Mutating a minibinder against Protein uvp1

The target was the resolvase/invertase-type recombinase catalytic domain of Protein uvp1 from Escherichia coli.

Target sequence: MIIGYARKSTHLQDVTHQVDELTKAGCEQIYHEQISRGGSKRAKNGAPELENCLKALREGDTLVVWALDRLGGSLSQVITLLDDLKKRGITFIAIKDRIDTSAPVIGEIYTHLMAIFSNFERNRNIERTRSGLAAARARG

Starting binder sequence: MSLEIVDDPERNTVTSILRVGDREYAGTVPRSEFERVARAFADPDDDDDESNYLALAIFVFLRGLSAQQ

Predicted starting complex, target first:
């Protein structure tokens, strides 16, 4: 199944353009998020439509967005999401960024890129734990 | 295995380089695309610069490879 996700920005008519492009890409269902009217960047509810979209995705499905920045959050959070999708067997496409994780040349390299990212995050957490222990021992 | 960003001011491009064993892979984008993405994801409340740098290097690579169709 090909599922699209769109997120409204502050730019005029941006959601309509996203929906048009997602429809052209063959999306069978499109989830879309609204920005709070109060100008709130909150964020505490996160992206409930994105959460619904991710829950609907199954192995063999494809998630399509217009661009990476439509997923919201930090770029590192976006890369973490892409890694999770890869592990779930879900293809990801960002139309404007011309990213398609099903492309053969990207597939092999994509696995290496995600391994580097995951290993960096894991090692950083280990280093924080070791630094805390080393500081305690130095004081003892 | 390593991933890094290399600046080329003469060509006004940014290249991300992935080294795996003896193999080297590269993805190149115009500096304007690199700066656009860096600005789009800039968050003054997020100070995890190392993770964001690595994520940006990955983006440059993915986009650079995709543009080589």

Every structure and binding outcome described here was predicted by computation, and none was measured.

Step 1 introduced E4H/A38E/F59Y into the starting binder, and predicted affinity increased slightly. In the binder's second helix, F59 had rested against target L68. Tyrosine kept that contact and added a hydrogen bond to target D97, as suits a hydroxyl-bearing ring at the polar edge of a hydrophobic patch. Binder positions 4, in the first strand, and 38, in the first helix, had no stable target contact before or after. The hydrogen bond was a plausible cause, though F59Y was not tested alone. This design became the template, the best so far and the base for further mutations.

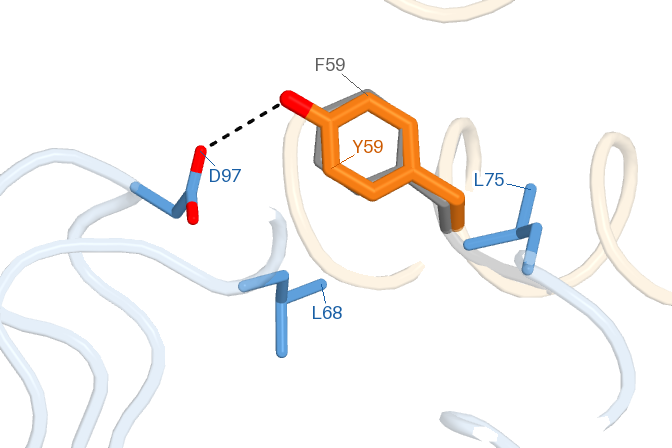
F59Y with target L68, L75 and D97, showing the old side chain in gray, the new one in orange and target residues in blue. Here and below, any dashes link polar atoms that lie close in one sampled model; the text follows the consensus of the predictions, so the two can differ.

Step 2, Y25W/R31K/S66A, left predicted affinity about the same. In the binder's third strand, the larger W25 retained target I109 and also reached target H112. Near the end of the second helix, A66 still touched target R98 and hydrogen bonded to it through its own backbone, while position 31 stayed out of the interface. Binder L65 lost contact with target I106, and the mutations were not kept.

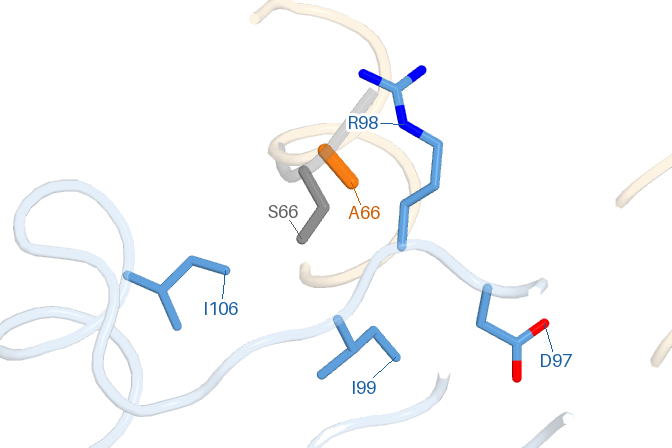
S66A beside target D97, R98, I99 and I106.

In step 3, V20N/F41I/D48Q was predicted to impair binding greatly. In the template, V20 in the second strand touched target H112, F41 in the first helix lay against target L68, D69, S74 and L75, and loop residue D48 formed a salt bridge with target R124. The mutant could not be placed reliably on the target and was discarded. Losing a nonpolar contact, a broad aromatic surface or a charge pair could each have contributed.

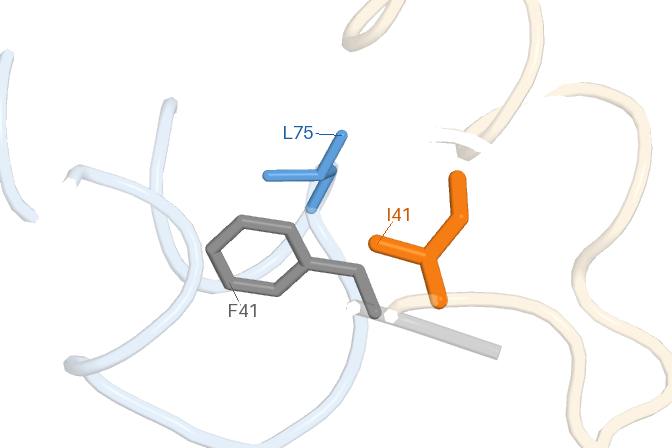
F41I near target L75, with the old binder superimposed on the new pose.

Step 4 combined D45L/L56Y/I58V/Q69K and was predicted to bind about as tightly as the template, which stayed in place. In the second helix, Y56 met target L75 as leucine had, and the shorter V58 kept target I79, L113 and F117 but lost M114. Loop residue L45 gave up a salt bridge to target K44, while terminal K69 still touched target V105. The helix's hydrophobic face seemed to tolerate some changes in size.

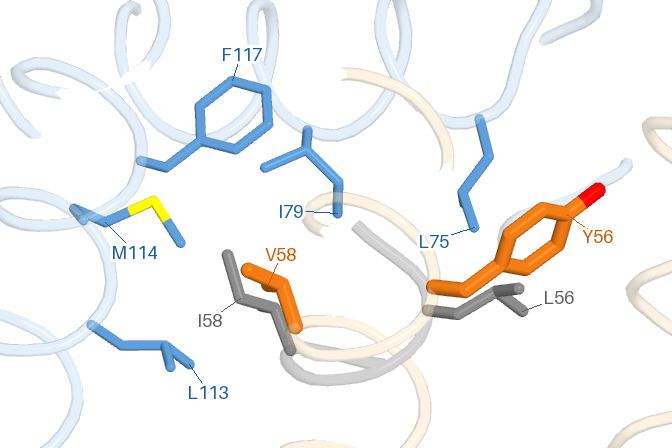
I58V and L56Y among target L75, I79, L113, M114 and F117.

With M1Y/F41L/L54M in step 5, predicted affinity decreased. Binder M1 had touched target H112 and I116, and L54 in the second helix had nestled against target I116, F117 and F120. No dependable binding arrangement emerged, so the new contacts were unknown and the template was retained. As in step 3, an aliphatic side chain had replaced the F41 ring, a suggestive parallel that did not single out the cause.

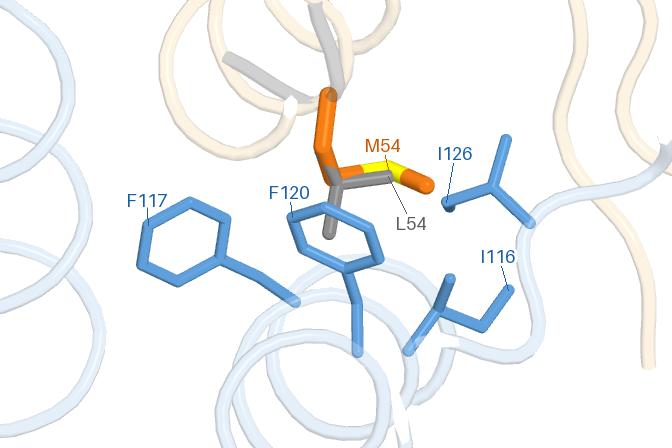
L54M with target I116, F117, F120 and I126, the old binder overlaid on the new pose.

Step 6 tried S16A/Y25W/S51A, with little effect on predicted binding. Early in the second helix, S51 had hydrogen bonded to target E121; alanine, lacking the hydroxyl, touched target R124 instead. Binder W25 kept target I109, and position 16 in the second strand made no lasting contact. The serine's hydrogen bond appeared dispensable in this combination, which was not carried forward.

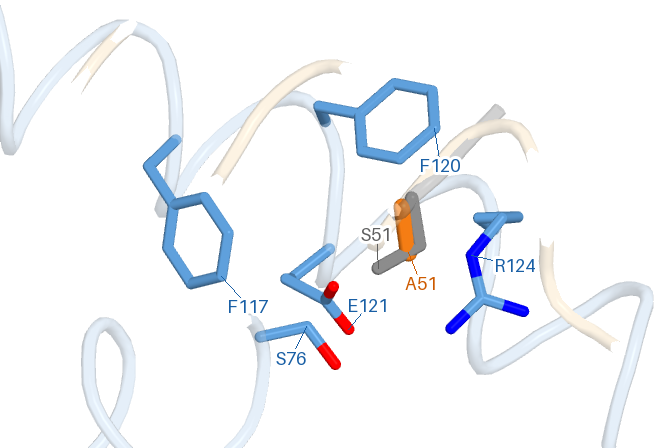
S51A with target S76, F117, F120, E121 and R124.

Step 7, Y25W/E50D, was predicted to bind slightly more weakly. Binder W25 contacted target I109 and H112. At the start of the second helix, D50 stayed against target F120 and gained salt bridges to target R128 and R130, while binder F61 lost target L113. These mostly added contacts did not explain the decline, and the template stood.

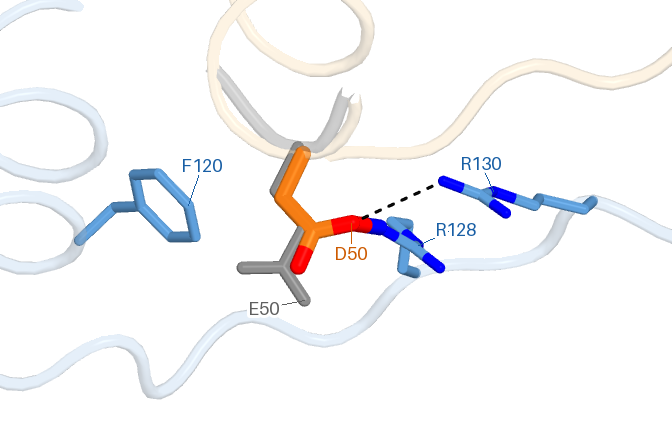
E50D with target F120, R128 and R130, the old binder superimposed on the new pose.

Step 8 made E50D alone, and predicted affinity decreased. The aspartate still touched target F120 and this time paired with target R124. Elsewhere, binder M1 lost target H112 and binder L65 lost target I106. On this template the shorter acid was unfavorable despite its salt bridge, for no obvious local reason, and it was set aside.

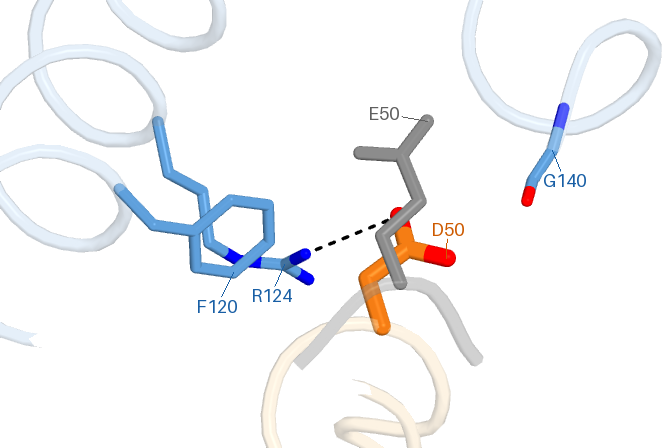
E50D with target F120, R124 and G140.

Step 9 brought D45E/D49P/N52Q and no appreciable change in predicted affinity. In the second helix, N52 had hydrogen bonded to target S76, which the longer glutamine only grazed. Loop residue E45 lost the salt bridge to target K44, and position 49 had no stable contact as either residue. New salt bridges from binder D47 and E50 to target R128 and R124, respectively, may have compensated. The template was unchanged.

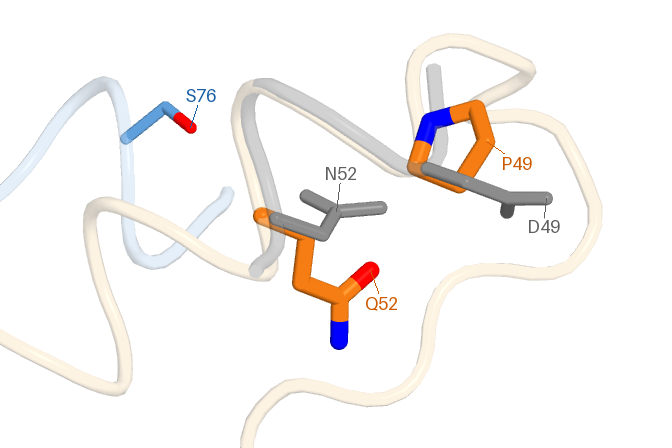
N52Q and D49P with target S76.

In step 10, A26R was predicted to neither improve nor impair binding. This third-strand position made no persistent target contact as alanine or arginine, so the added charge apparently found no partner. Some contacts shifted elsewhere, and the mutation was not retained.

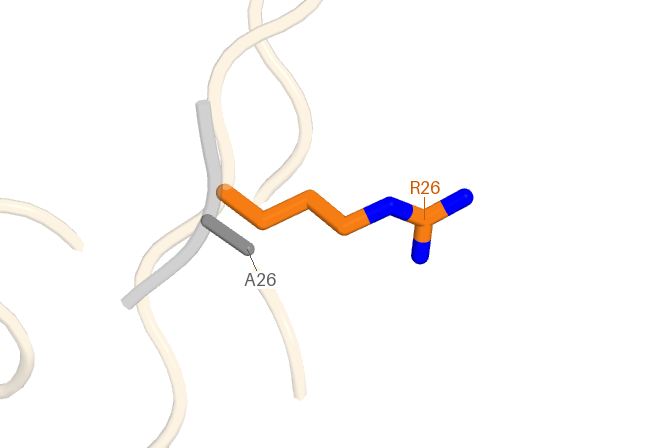
A26R, with no target residue near enough to be drawn.

Step 11 tested V20H/S51V, and predicted affinity stayed roughly level. Binder H20 kept contact with target H112 and added a hydrogen bond to it, while V51 exchanged serine's bond to target E121 for a nonpolar contact with target F120. The binder also shifted, with its N-terminal residues meeting target A134, A136 and R137 and its L18 leaving target L113. Gains and losses may have cancelled, and the template remained.

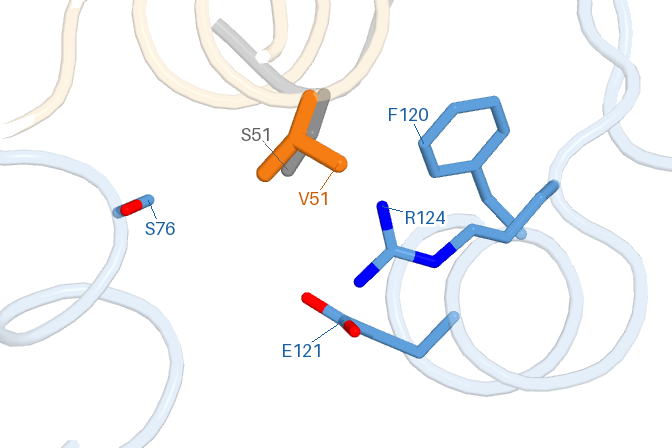
S51V with target S76, F120, E121 and R124, the old binder overlaid on the new pose.

Step 12, F41Y/L62Y, was predicted to impair binding. In the template, L62 of the second helix sat among target I99, Y110 and L113, and F41 covered the patch around target L68 and L75. The mutant had no trustworthy modelled position and was dropped. Extra bulk or an unpaired hydroxyl might have fitted poorly at either largely nonpolar site, but the two mutations were not separated.

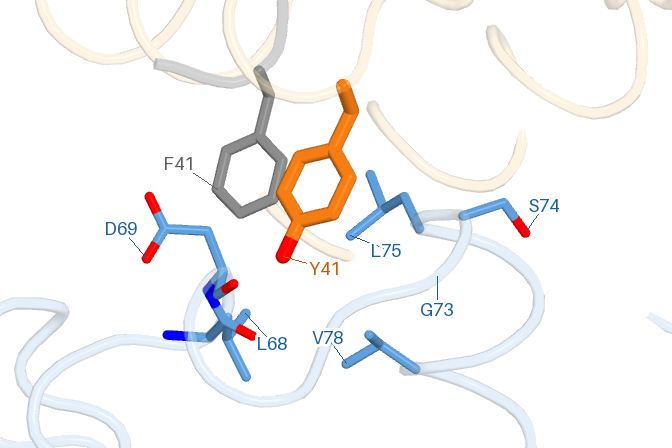
F41Y with target L68, D69, G73, S74, L75 and V78.

Step 13 paired D49P/S51R and was predicted to bind slightly more tightly. In place of serine's hydrogen bond to target E121, the long R51 side chain lay against target S76 and F120; arginine can offer an aromatic ring both its aliphatic stem and its flat charged tip. Binder P49 made no stable contact, although proline often suits the start of a helix. Neither mutation was tested alone, and both entered the template.

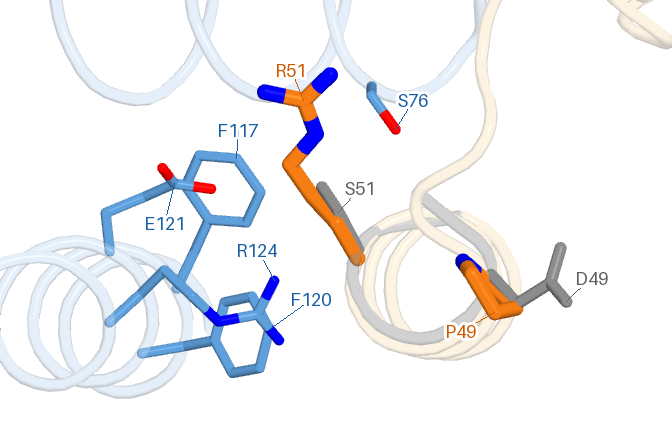
S51R and D49P with target S76, F117, F120, E121 and R124.

After A67E in step 14, predicted affinity was essentially unchanged. Position 67, at the end of the second helix, did not steadily engage the target in either form. Binder D43 and D46 gained hydrogen bonds to target S74 and S76, respectively, while binder R51, R63 and S66 lost contacts. The mutation was left out.

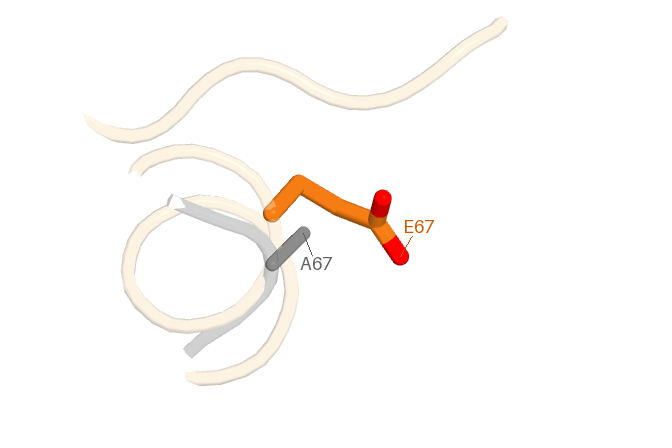
A67E with the old binder superimposed on the new pose and no target residue close enough to draw.

Step 15 made R63A, which was predicted to improve binding. In the second helix, R63 had touched target D97 and hydrogen bonded to its backbone, whereas alanine contacted hydrophobic target I99. Binder A40 and F41 also gained contacts with target D69 and V78, respectively. Removing a long, positive side chain near target R98 may have let this version of the binder settle better. The mutant became the template.

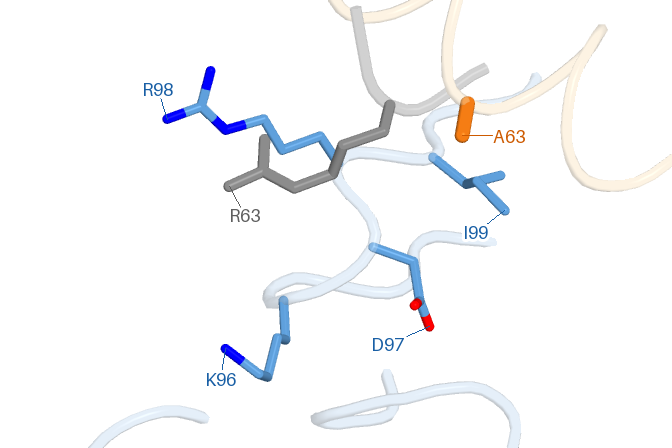
R63A beside target K96, D97, R98 and I99.

Step 16 applied M1P/E50D/F61M/A63R, and predicted affinity increased. Binder P1 kept target I116 but lost H112, D50 stayed on target F120, and flexible M61 in the second helix met target I109 and L113 as phenylalanine had. The restored R63 regained its bond to the target D97 backbone, despite the like charge of nearby target R98, and binder S66 bonded to the backbone of that arginine. Earlier single mutations had favored E50 and A63, so the gain may have come from M1P, F61M or the combination; the contacts did not settle which. All four mutations passed into the template.

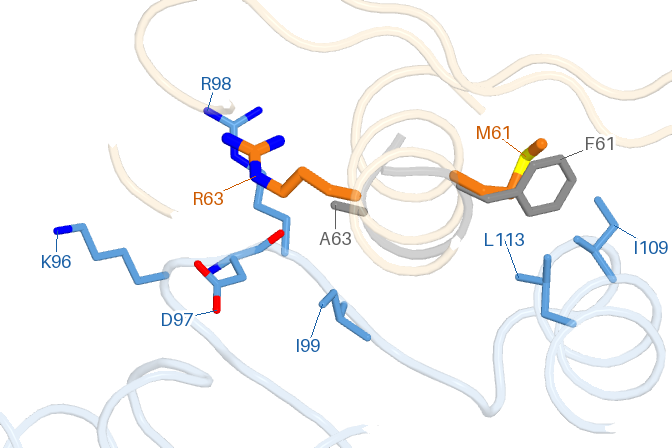
A63R and F61M with target K96, D97, R98, I99, I109 and L113.

Step 17, Y25W/E35D/S66A, made little difference to predicted binding. Binder W25 added target H112 to its contact with target I109, while A66 still touched target R98 but lost the hydrogen bond to its backbone. Position 35 in the first helix had no stable contact either way. As in step 2, a set containing W25 and A66 was not adopted.

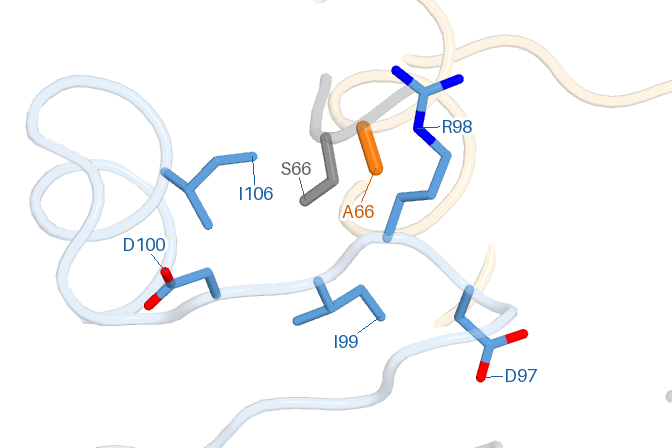
S66A with target D97, R98, I99, D100 and I106.

The best design overall came from step 16 and differed from the start by M1P/E4H/A38E/D49P/E50D/S51R/F59Y/F61M. It was predicted to bind far more tightly than the starting binder, with moderate confidence in the modelled interface.

Final binder sequence: PSLHIVDDPERNTVTSILRVGDREYAGTVPRSEFERVERAFADPDDDDPDRNYLALAIYVMLRGLSAQQ

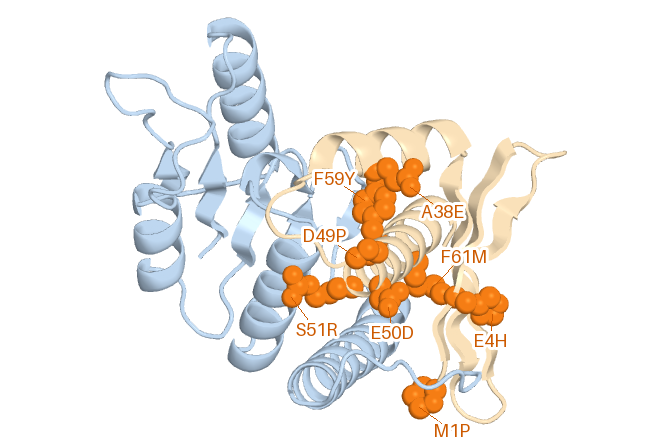
The whole final complex, with the target in pale blue, the binder in pale orange and side chains that differ from the start as orange spheres.

The predictions favored a binder whose second helix presented a continuous hydrophobic face. Binder L54, I58, M61, L62 and L65 together covered target I79, I99, I109, Y110, L113, I116, F117 and F120, while binder A55, L56 and Y59 met target L75. Y59 also touched target L68, although its early hydrogen bond to target D97 was absent from the final model. Binder F41 and strand residues L3, L18, V20 and Y25 widened this surface. Around its rim, the favored design matched charges, pairing binder R23, R36, D48 and R51 with target E108, D69, R124 and E121, respectively. It also had proline at the start of the second helix, and its R63 and S66 hydrogen bonded to the target backbone.

The predictions argued for keeping phenylalanine at binder position 41, since every set that replaced it was predicted to bind more weakly, though always alongside other mutations. Asparagine at 20, glutamine at 48, methionine at 54 and tyrosine at 1 or 62 belonged to those sets and warranted caution too. Sets with tryptophan at 25 brought no predicted gain, nor did new charges at the noncontacting positions 26 and 67. Positions 50 and 63 were best judged within the whole design, because an extra salt bridge or hydrogen bond there did not by itself mean higher predicted affinity.